Interviewer: What surface does this 68-residue minibinder cover on its target, a DNA-binding protein from Alphaproteobacteria?

The target sequence is: MPNPTLTDKQRTPPAAVAKAAAQGLKLREEHGRGGTEIGRRRARQLENREPISERDIKAIYSYFARHTVDKQGKGWADADRPSAGYIAWLLWGGEPGKAWIDTLHARLDDAAD

The starting binder is: QDFFDKEELAKKMPPEMREDVREVLADIERALGGLSEENRREVREVVKRVLDRGKIDGHLDAIIRRYQ

Predicted structure:
């Protein structure tokens, strides 16, 4: 029987994560790039600080792991012309989101033992 | 519609991402449904390469923009 190791409060995006997601949505609208409908829905979830599921934690963790290499591309965090990859990174929670998700994912791994 | 073999493509990603991949593929189908057979084949090959690299979202969005 799975033990719910994380509470709704723990699974609620921190304000810094919501703020990063909101910035991603703003940049996506402004520049017309940076994610599919999936990224937009993810960002709305995070911006609204809706508790995320354990499955969502794993998906976001995997997203950041797979896209960390995009930081090497042109336009990462560029104030005038941010890359599509950077905007998508923000939609998924940005650096605050990665830090938060890494913590939650580690707790899930410990509980699965 | 059989633009993609969504199950084959979703298996390239971890189980926790497979529903997201299927949704992205459906989004591409809706956006690009009117393409010629030749362009559909090109889109499939580009999508396969993106997913083989483990990428989604921003990289797949660029495909929609290129072929619209």

Designer: It covers a glycine-rich loop and neighbouring helices, where many basic side chains lie alongside hydrophobic ones. All structures and binding effects here are computed, not measured.

Interviewer: Each trial makes a swap in the working design, the best so far. Would D27E change how the starting binder holds the target?

Designer: Yes, it is predicted to bind far more strongly. In binder helix 2, aspartate only grazes target E37 and I38. Glutamate rests against target T36 and E37 and hydrogen-bonds to the E37 backbone, so its extra reach seems to outweigh the nearby like charge. D27E is kept.

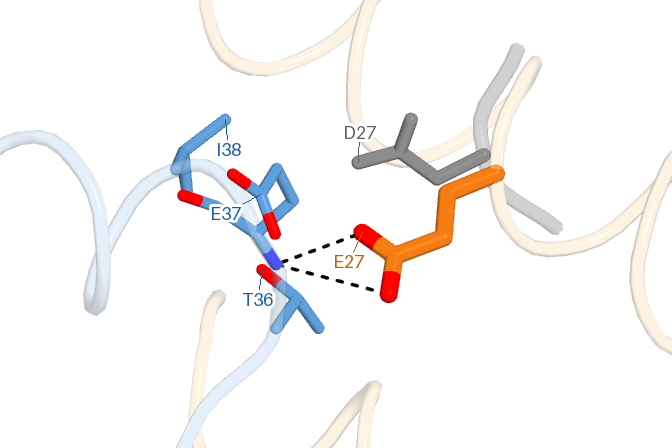
D27E beside target T36, E37 and I38, with the old side chain gray, the new one orange and target residues blue. In every panel, a dashed line is a polar contact in that particular model; a bond that most other predictions lack is treated as absent in the text.

Interviewer: Characterise the effect of I56K.

Designer: Very unfavourable for predicted binding. This loop isoleucine lies against target I38 and Y63, its backbone hydrogen-bonded to H67. Lysine leaves no reliable binding arrangement, probably because it brings charge to a hydrophobic patch.

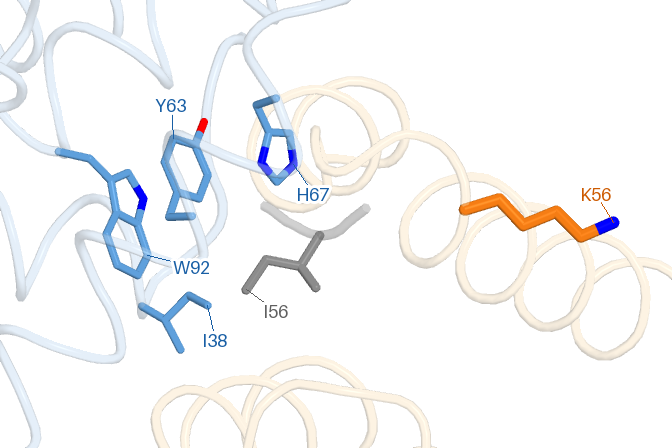
I56K laid onto the earlier pose, near target I38, Y63, H67 and W92.

Interviewer: How does A26E fare against the working design?

Designer: About equally, by prediction. Neither side chain at this helix 2 position keeps contact with the target, which may explain the tolerance. Alanine stays.

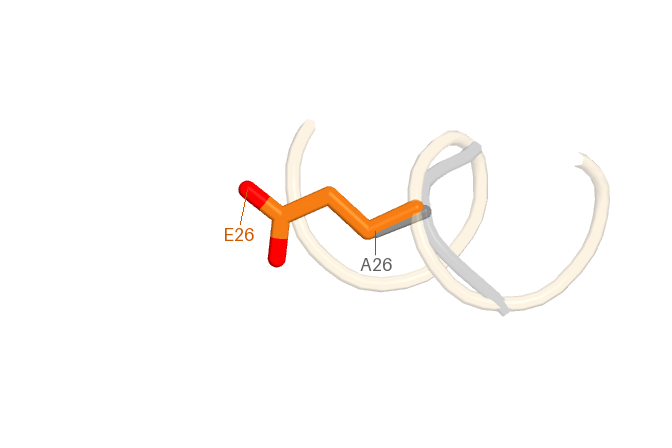
A26E, with no target residue close enough to draw.

Interviewer: Evaluate K55D: better, worse or equivalent?

Designer: A far worse predicted binder. This loop lysine forms a salt bridge with target D70 and a hydrogen bond to the R66 backbone. The variant cannot be placed confidently, but aspartate would presumably turn attraction to D70 into repulsion.

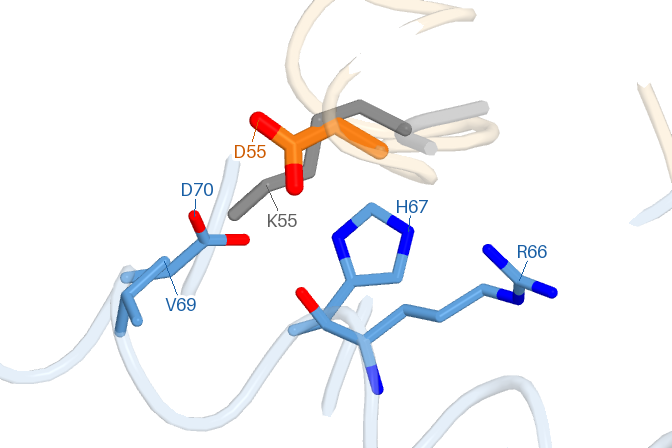
K55D with target R66, H67 and D70.

Interviewer: True or false: E16S weakens binding.

Designer: True, predicted binding is much weaker. The helix 2 glutamate sits against target K58 and A59. Serine gives no dependable pose, perhaps because it offers less surface and no negative charge to this basic region.

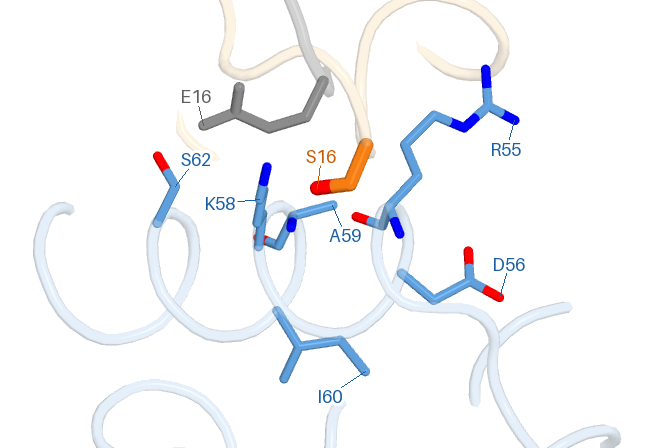
E16S overlaid on the earlier pose, near target R55, K58 and A59.

Interviewer: Does D20K help or hurt?

Designer: It hurts badly in the prediction. This helix 2 aspartate touches target I38, near R41 and R42. Those arginines might repel lysine, though the variant's placement is uncertain.

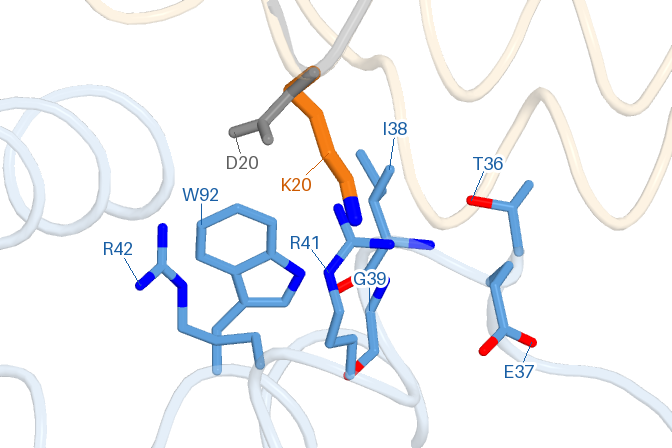
D20K laid onto the earlier pose, near target I38, R41 and R42.

Interviewer: Would I56H bind any differently from the working design?

Designer: Yes, far more weakly, as modelled, and without a trustworthy pose. Histidine's polar ring is probably a poor substitute for isoleucine's branched hydrocarbon against target I38 and Y63.

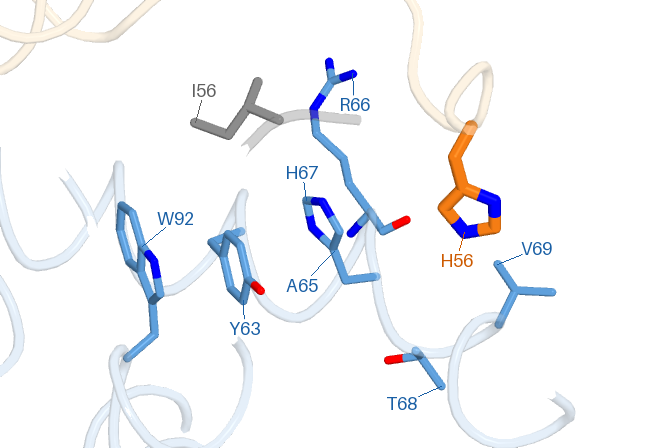
I56H overlaid on the earlier pose, near target Y63, H67 and W92.

Interviewer: What is the effect of H59N?

Designer: Unfavourable: predicted binding suffers greatly. In this binder loop, both histidine and asparagine merely brush target H67 and D70. Elsewhere, binder E23 gains contact with target I38, while binder M17 loses target A59 and binder K55 loses its hydrogen bond to target R66. These shifts don't clearly explain so large a drop.

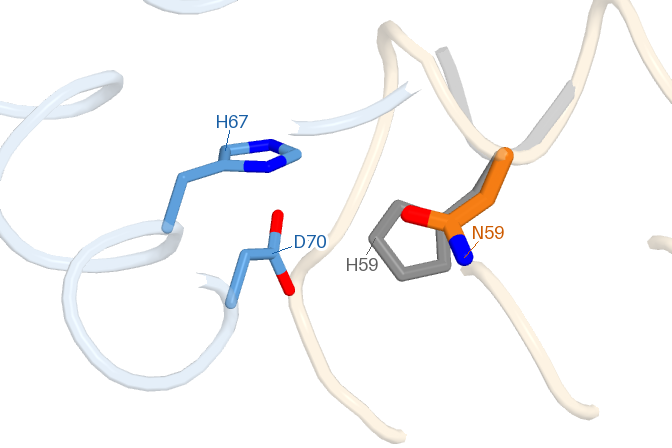
H59N beside target H67 and D70.

Interviewer: Describe how E23W fares.

Designer: It is predicted to fare far worse. The helix 2 glutamate makes a salt bridge with target R41. Bulky, uncharged tryptophan cannot, which may be why no convincing complex emerges.

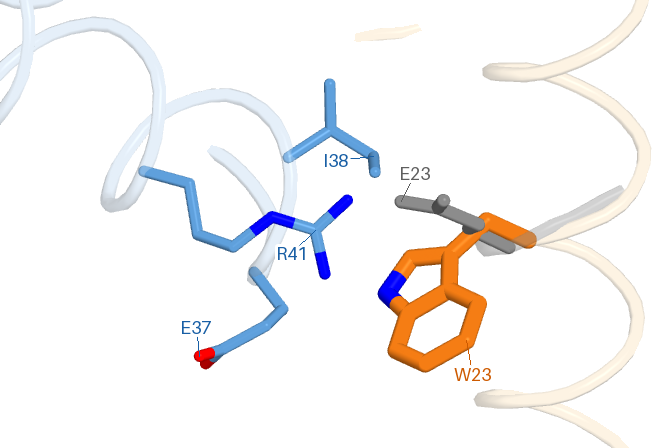
E23W with target E37, I38 and R41.

Interviewer: Is V46R a better binder, a worse one or equivalent?

Designer: A far better one, by prediction. Neither residue at this helix 3 position holds a contact with the target, so the effect looks indirect. Binder I56 trades target I38 for W92, and binder D57 gains packing against target T36 and a hydrogen bond to the G39 backbone. Binder K55 and R65 lose hydrogen bonds to the backbones of target R66 and G32, respectively. The binder loop may settle differently, but the cause is unclear. V46R joins the working design.

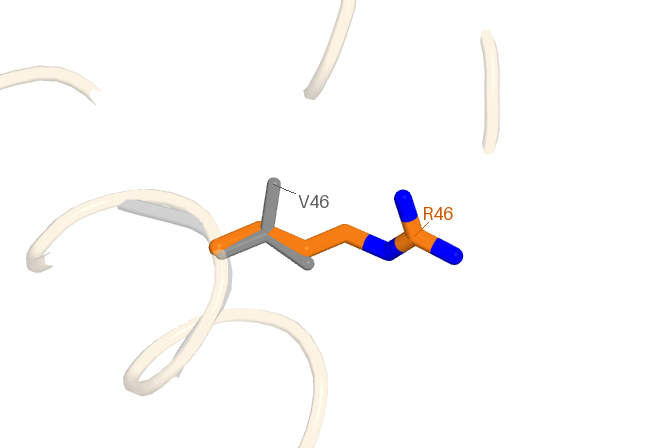
V46R, with no target residue near enough to show.

Interviewer: True or false: I56A makes a weaker binder.

Designer: True, it is computed to be much weaker. The loop isoleucine now lies against target Y63 and W92. Alanine is probably too small to cover those rings, and its pose is unresolved.

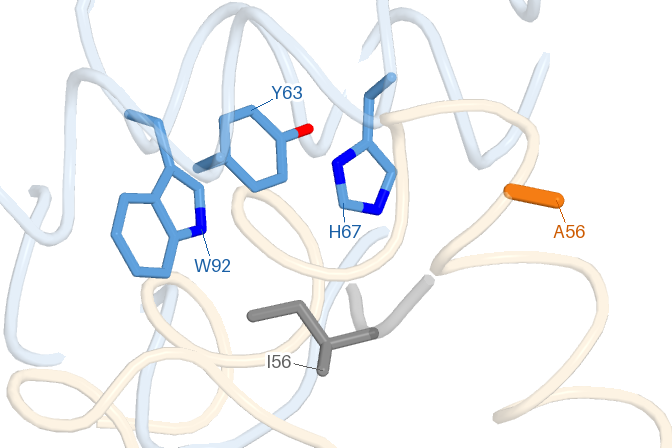
I56A laid onto the earlier pose, near target Y63, H67 and W92.

Interviewer: Does A62E help or hurt?

Designer: It helps predicted binding. In helix 4, alanine has no lasting target contact, whereas glutamate reaches target A84. That added contact may explain the gain, even though binder R65 now sits close to the like charge of target R33. A62E is carried forward.

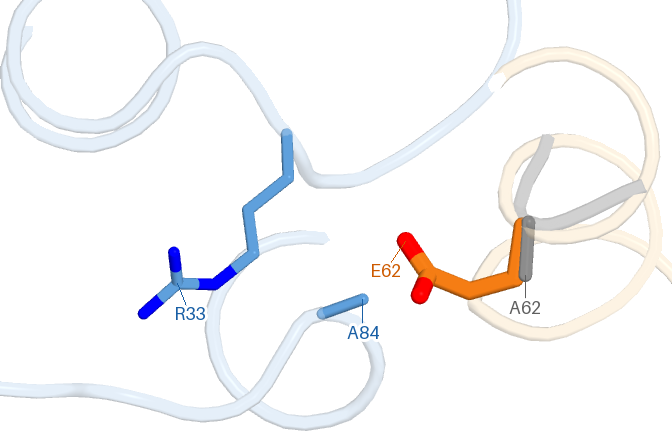
A62E beside target R33 and A84.

Interviewer: Would K55E alter binding?

Designer: Yes, it is expected to bind far more weakly. The loop lysine lies along target R66 and H67 and pairs with D70. Glutamate still touches H67 but puts negative charge beside D70. Binder E23, G54 and D57 also lose contacts. Together with K55D, this suggests the position needs positive charge.

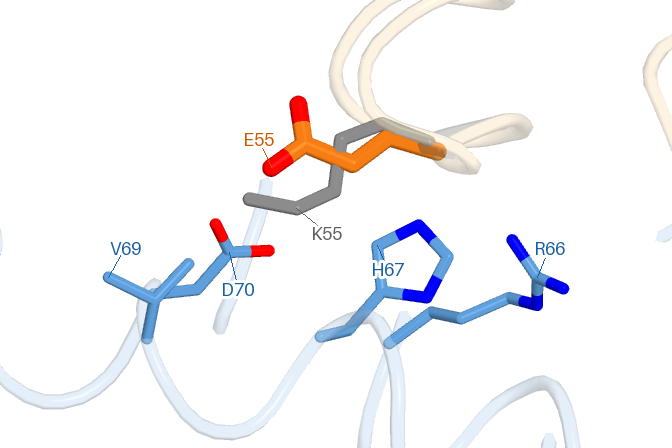
K55E with target R66, H67 and D70.

Interviewer: Characterise the effect of D61E.

Designer: Strongly unfavourable in the model. This helix 4 aspartate nestles against target G35 and T36, hydrogen-bonding to the G35 backbone. Glutamate moves that bond to target G34 and also touches R33, while binder E62 loses target A84. The longer side chain may fit this target loop less well, though the contacts alone don't explain the size of the loss.

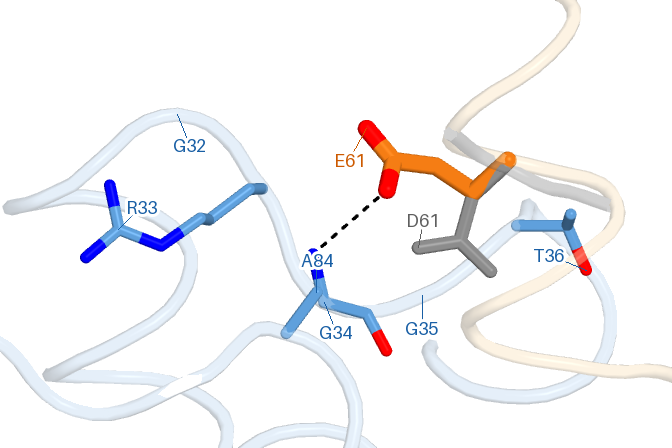
D61E beside target R33, G34, G35 and T36.

Interviewer: How does I56A fare now that the working design includes A62E?

Designer: Far worse again, by prediction, with no reliable placement. The helix 4 swap apparently cannot make up for removing isoleucine from target Y63 and W92.

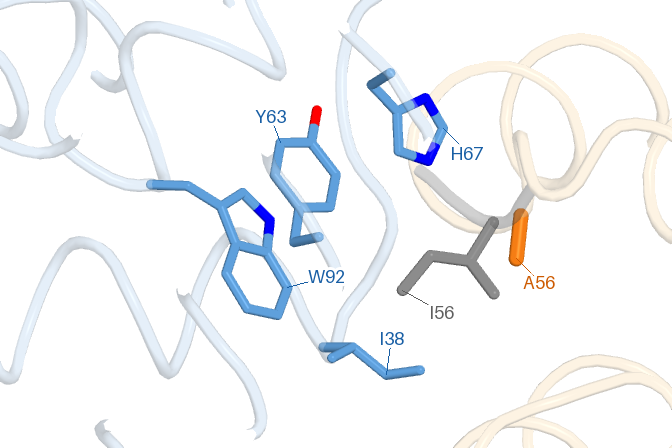
I56A with target I38, Y63, H67 and W92.

Interviewer: Evaluate M17Y: better, worse or equivalent?

Designer: A much worse binder, as computed. Both residues at this helix 2 position touch target S62 and Y63. With tyrosine, however, target R66 loses its hydrogen bond to the binder's G54 backbone and its packing with binder K55. The rigid ring may displace that loop where flexible methionine accommodates it.

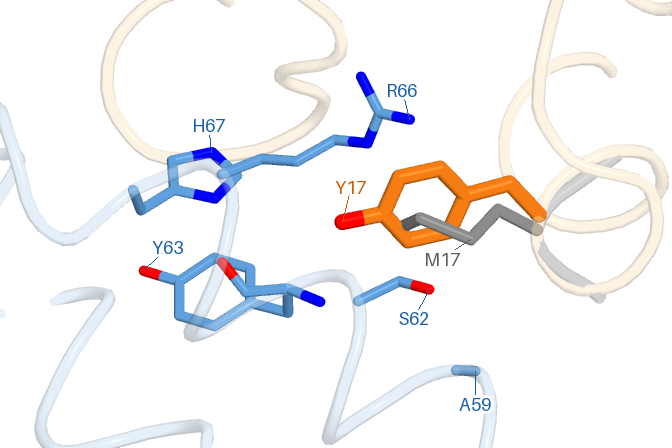
M17Y near target S62, Y63 and R66.

Interviewer: True or false: D57T weakens binding.

Designer: True, predicted binding falls sharply. This loop aspartate fits against target G35, T36 and W92. It hydrogen-bonds to the target's T36 and G39 backbones and T36 and W92 side chains, while its own backbone bonds to target H67. Neutral, branched threonine probably cannot sustain that network, and the variant has no clear pose.

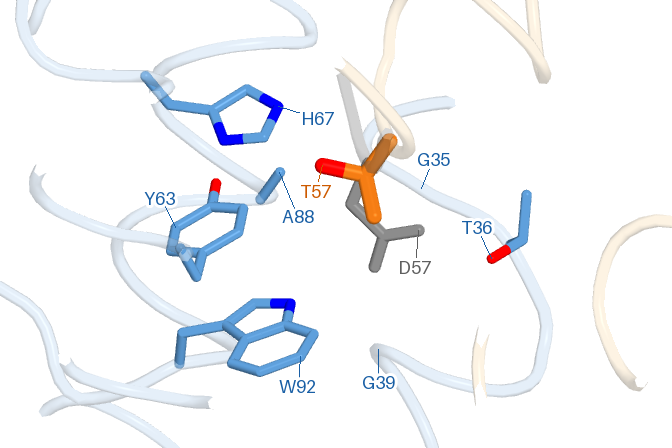
D57T among target G35, T36, G39, H67 and W92.

Interviewer: Does P14L help or hurt?

Designer: It hurts predicted binding severely. Proline, in the loop before helix 2, rests on target R66. Leucine leaves the complex uncertain, possibly because proline's rigidity shapes that turn.

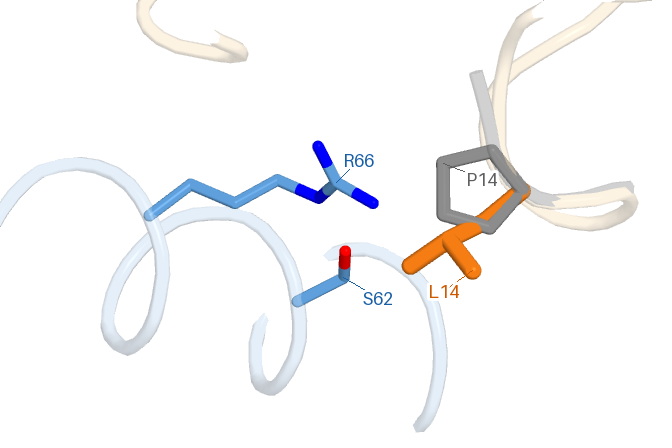
P14L overlaid on the earlier pose, near target S62 and R66.

Interviewer: Which design ranks highest overall?

Designer: The one carrying D27E, V46R and A62E. It is predicted to bind far better than the start, with a confidently modelled interface.

Its sequence is: QDFFDKEELAKKMPPEMREDVREVLAEIERALGGLSEENRREVRERVKRVLDRGKIDGHLDEIIRRYQ

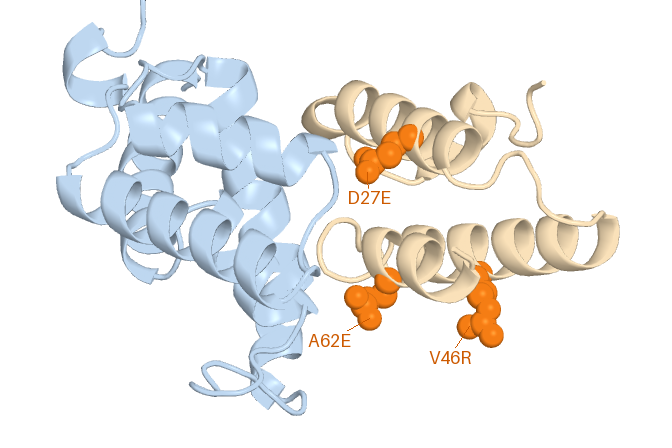
The whole final complex, target pale blue and binder pale orange, with D27E, V46R and A62E as orange spheres.

Interviewer: What does this target want from a binder?

Designer: The predictions favor a binder loop with positive K55 facing target D70, hydrophobic I56 against target Y63 and W92, and D57 accepting hydrogen bonds around target T36. Along helix 2, they favor acidic E16, D20 and E23 near the target's basic residues, flexible M17, and the longer E27 reaching the target's E37 backbone. Helix 4 does best with short D61 and longer E62. Binder P14 is worth keeping, as are R46 and H59, although their roles are less clear.

They argue against reversing charge at binder positions 20 or 55, putting small or polar residues at 56, removing the acid at 16, 23 or 57, and placing tyrosine at 17. Even a conservative swap depends on its site: aspartate to glutamate greatly improves predicted binding at 27 and greatly weakens it at 61.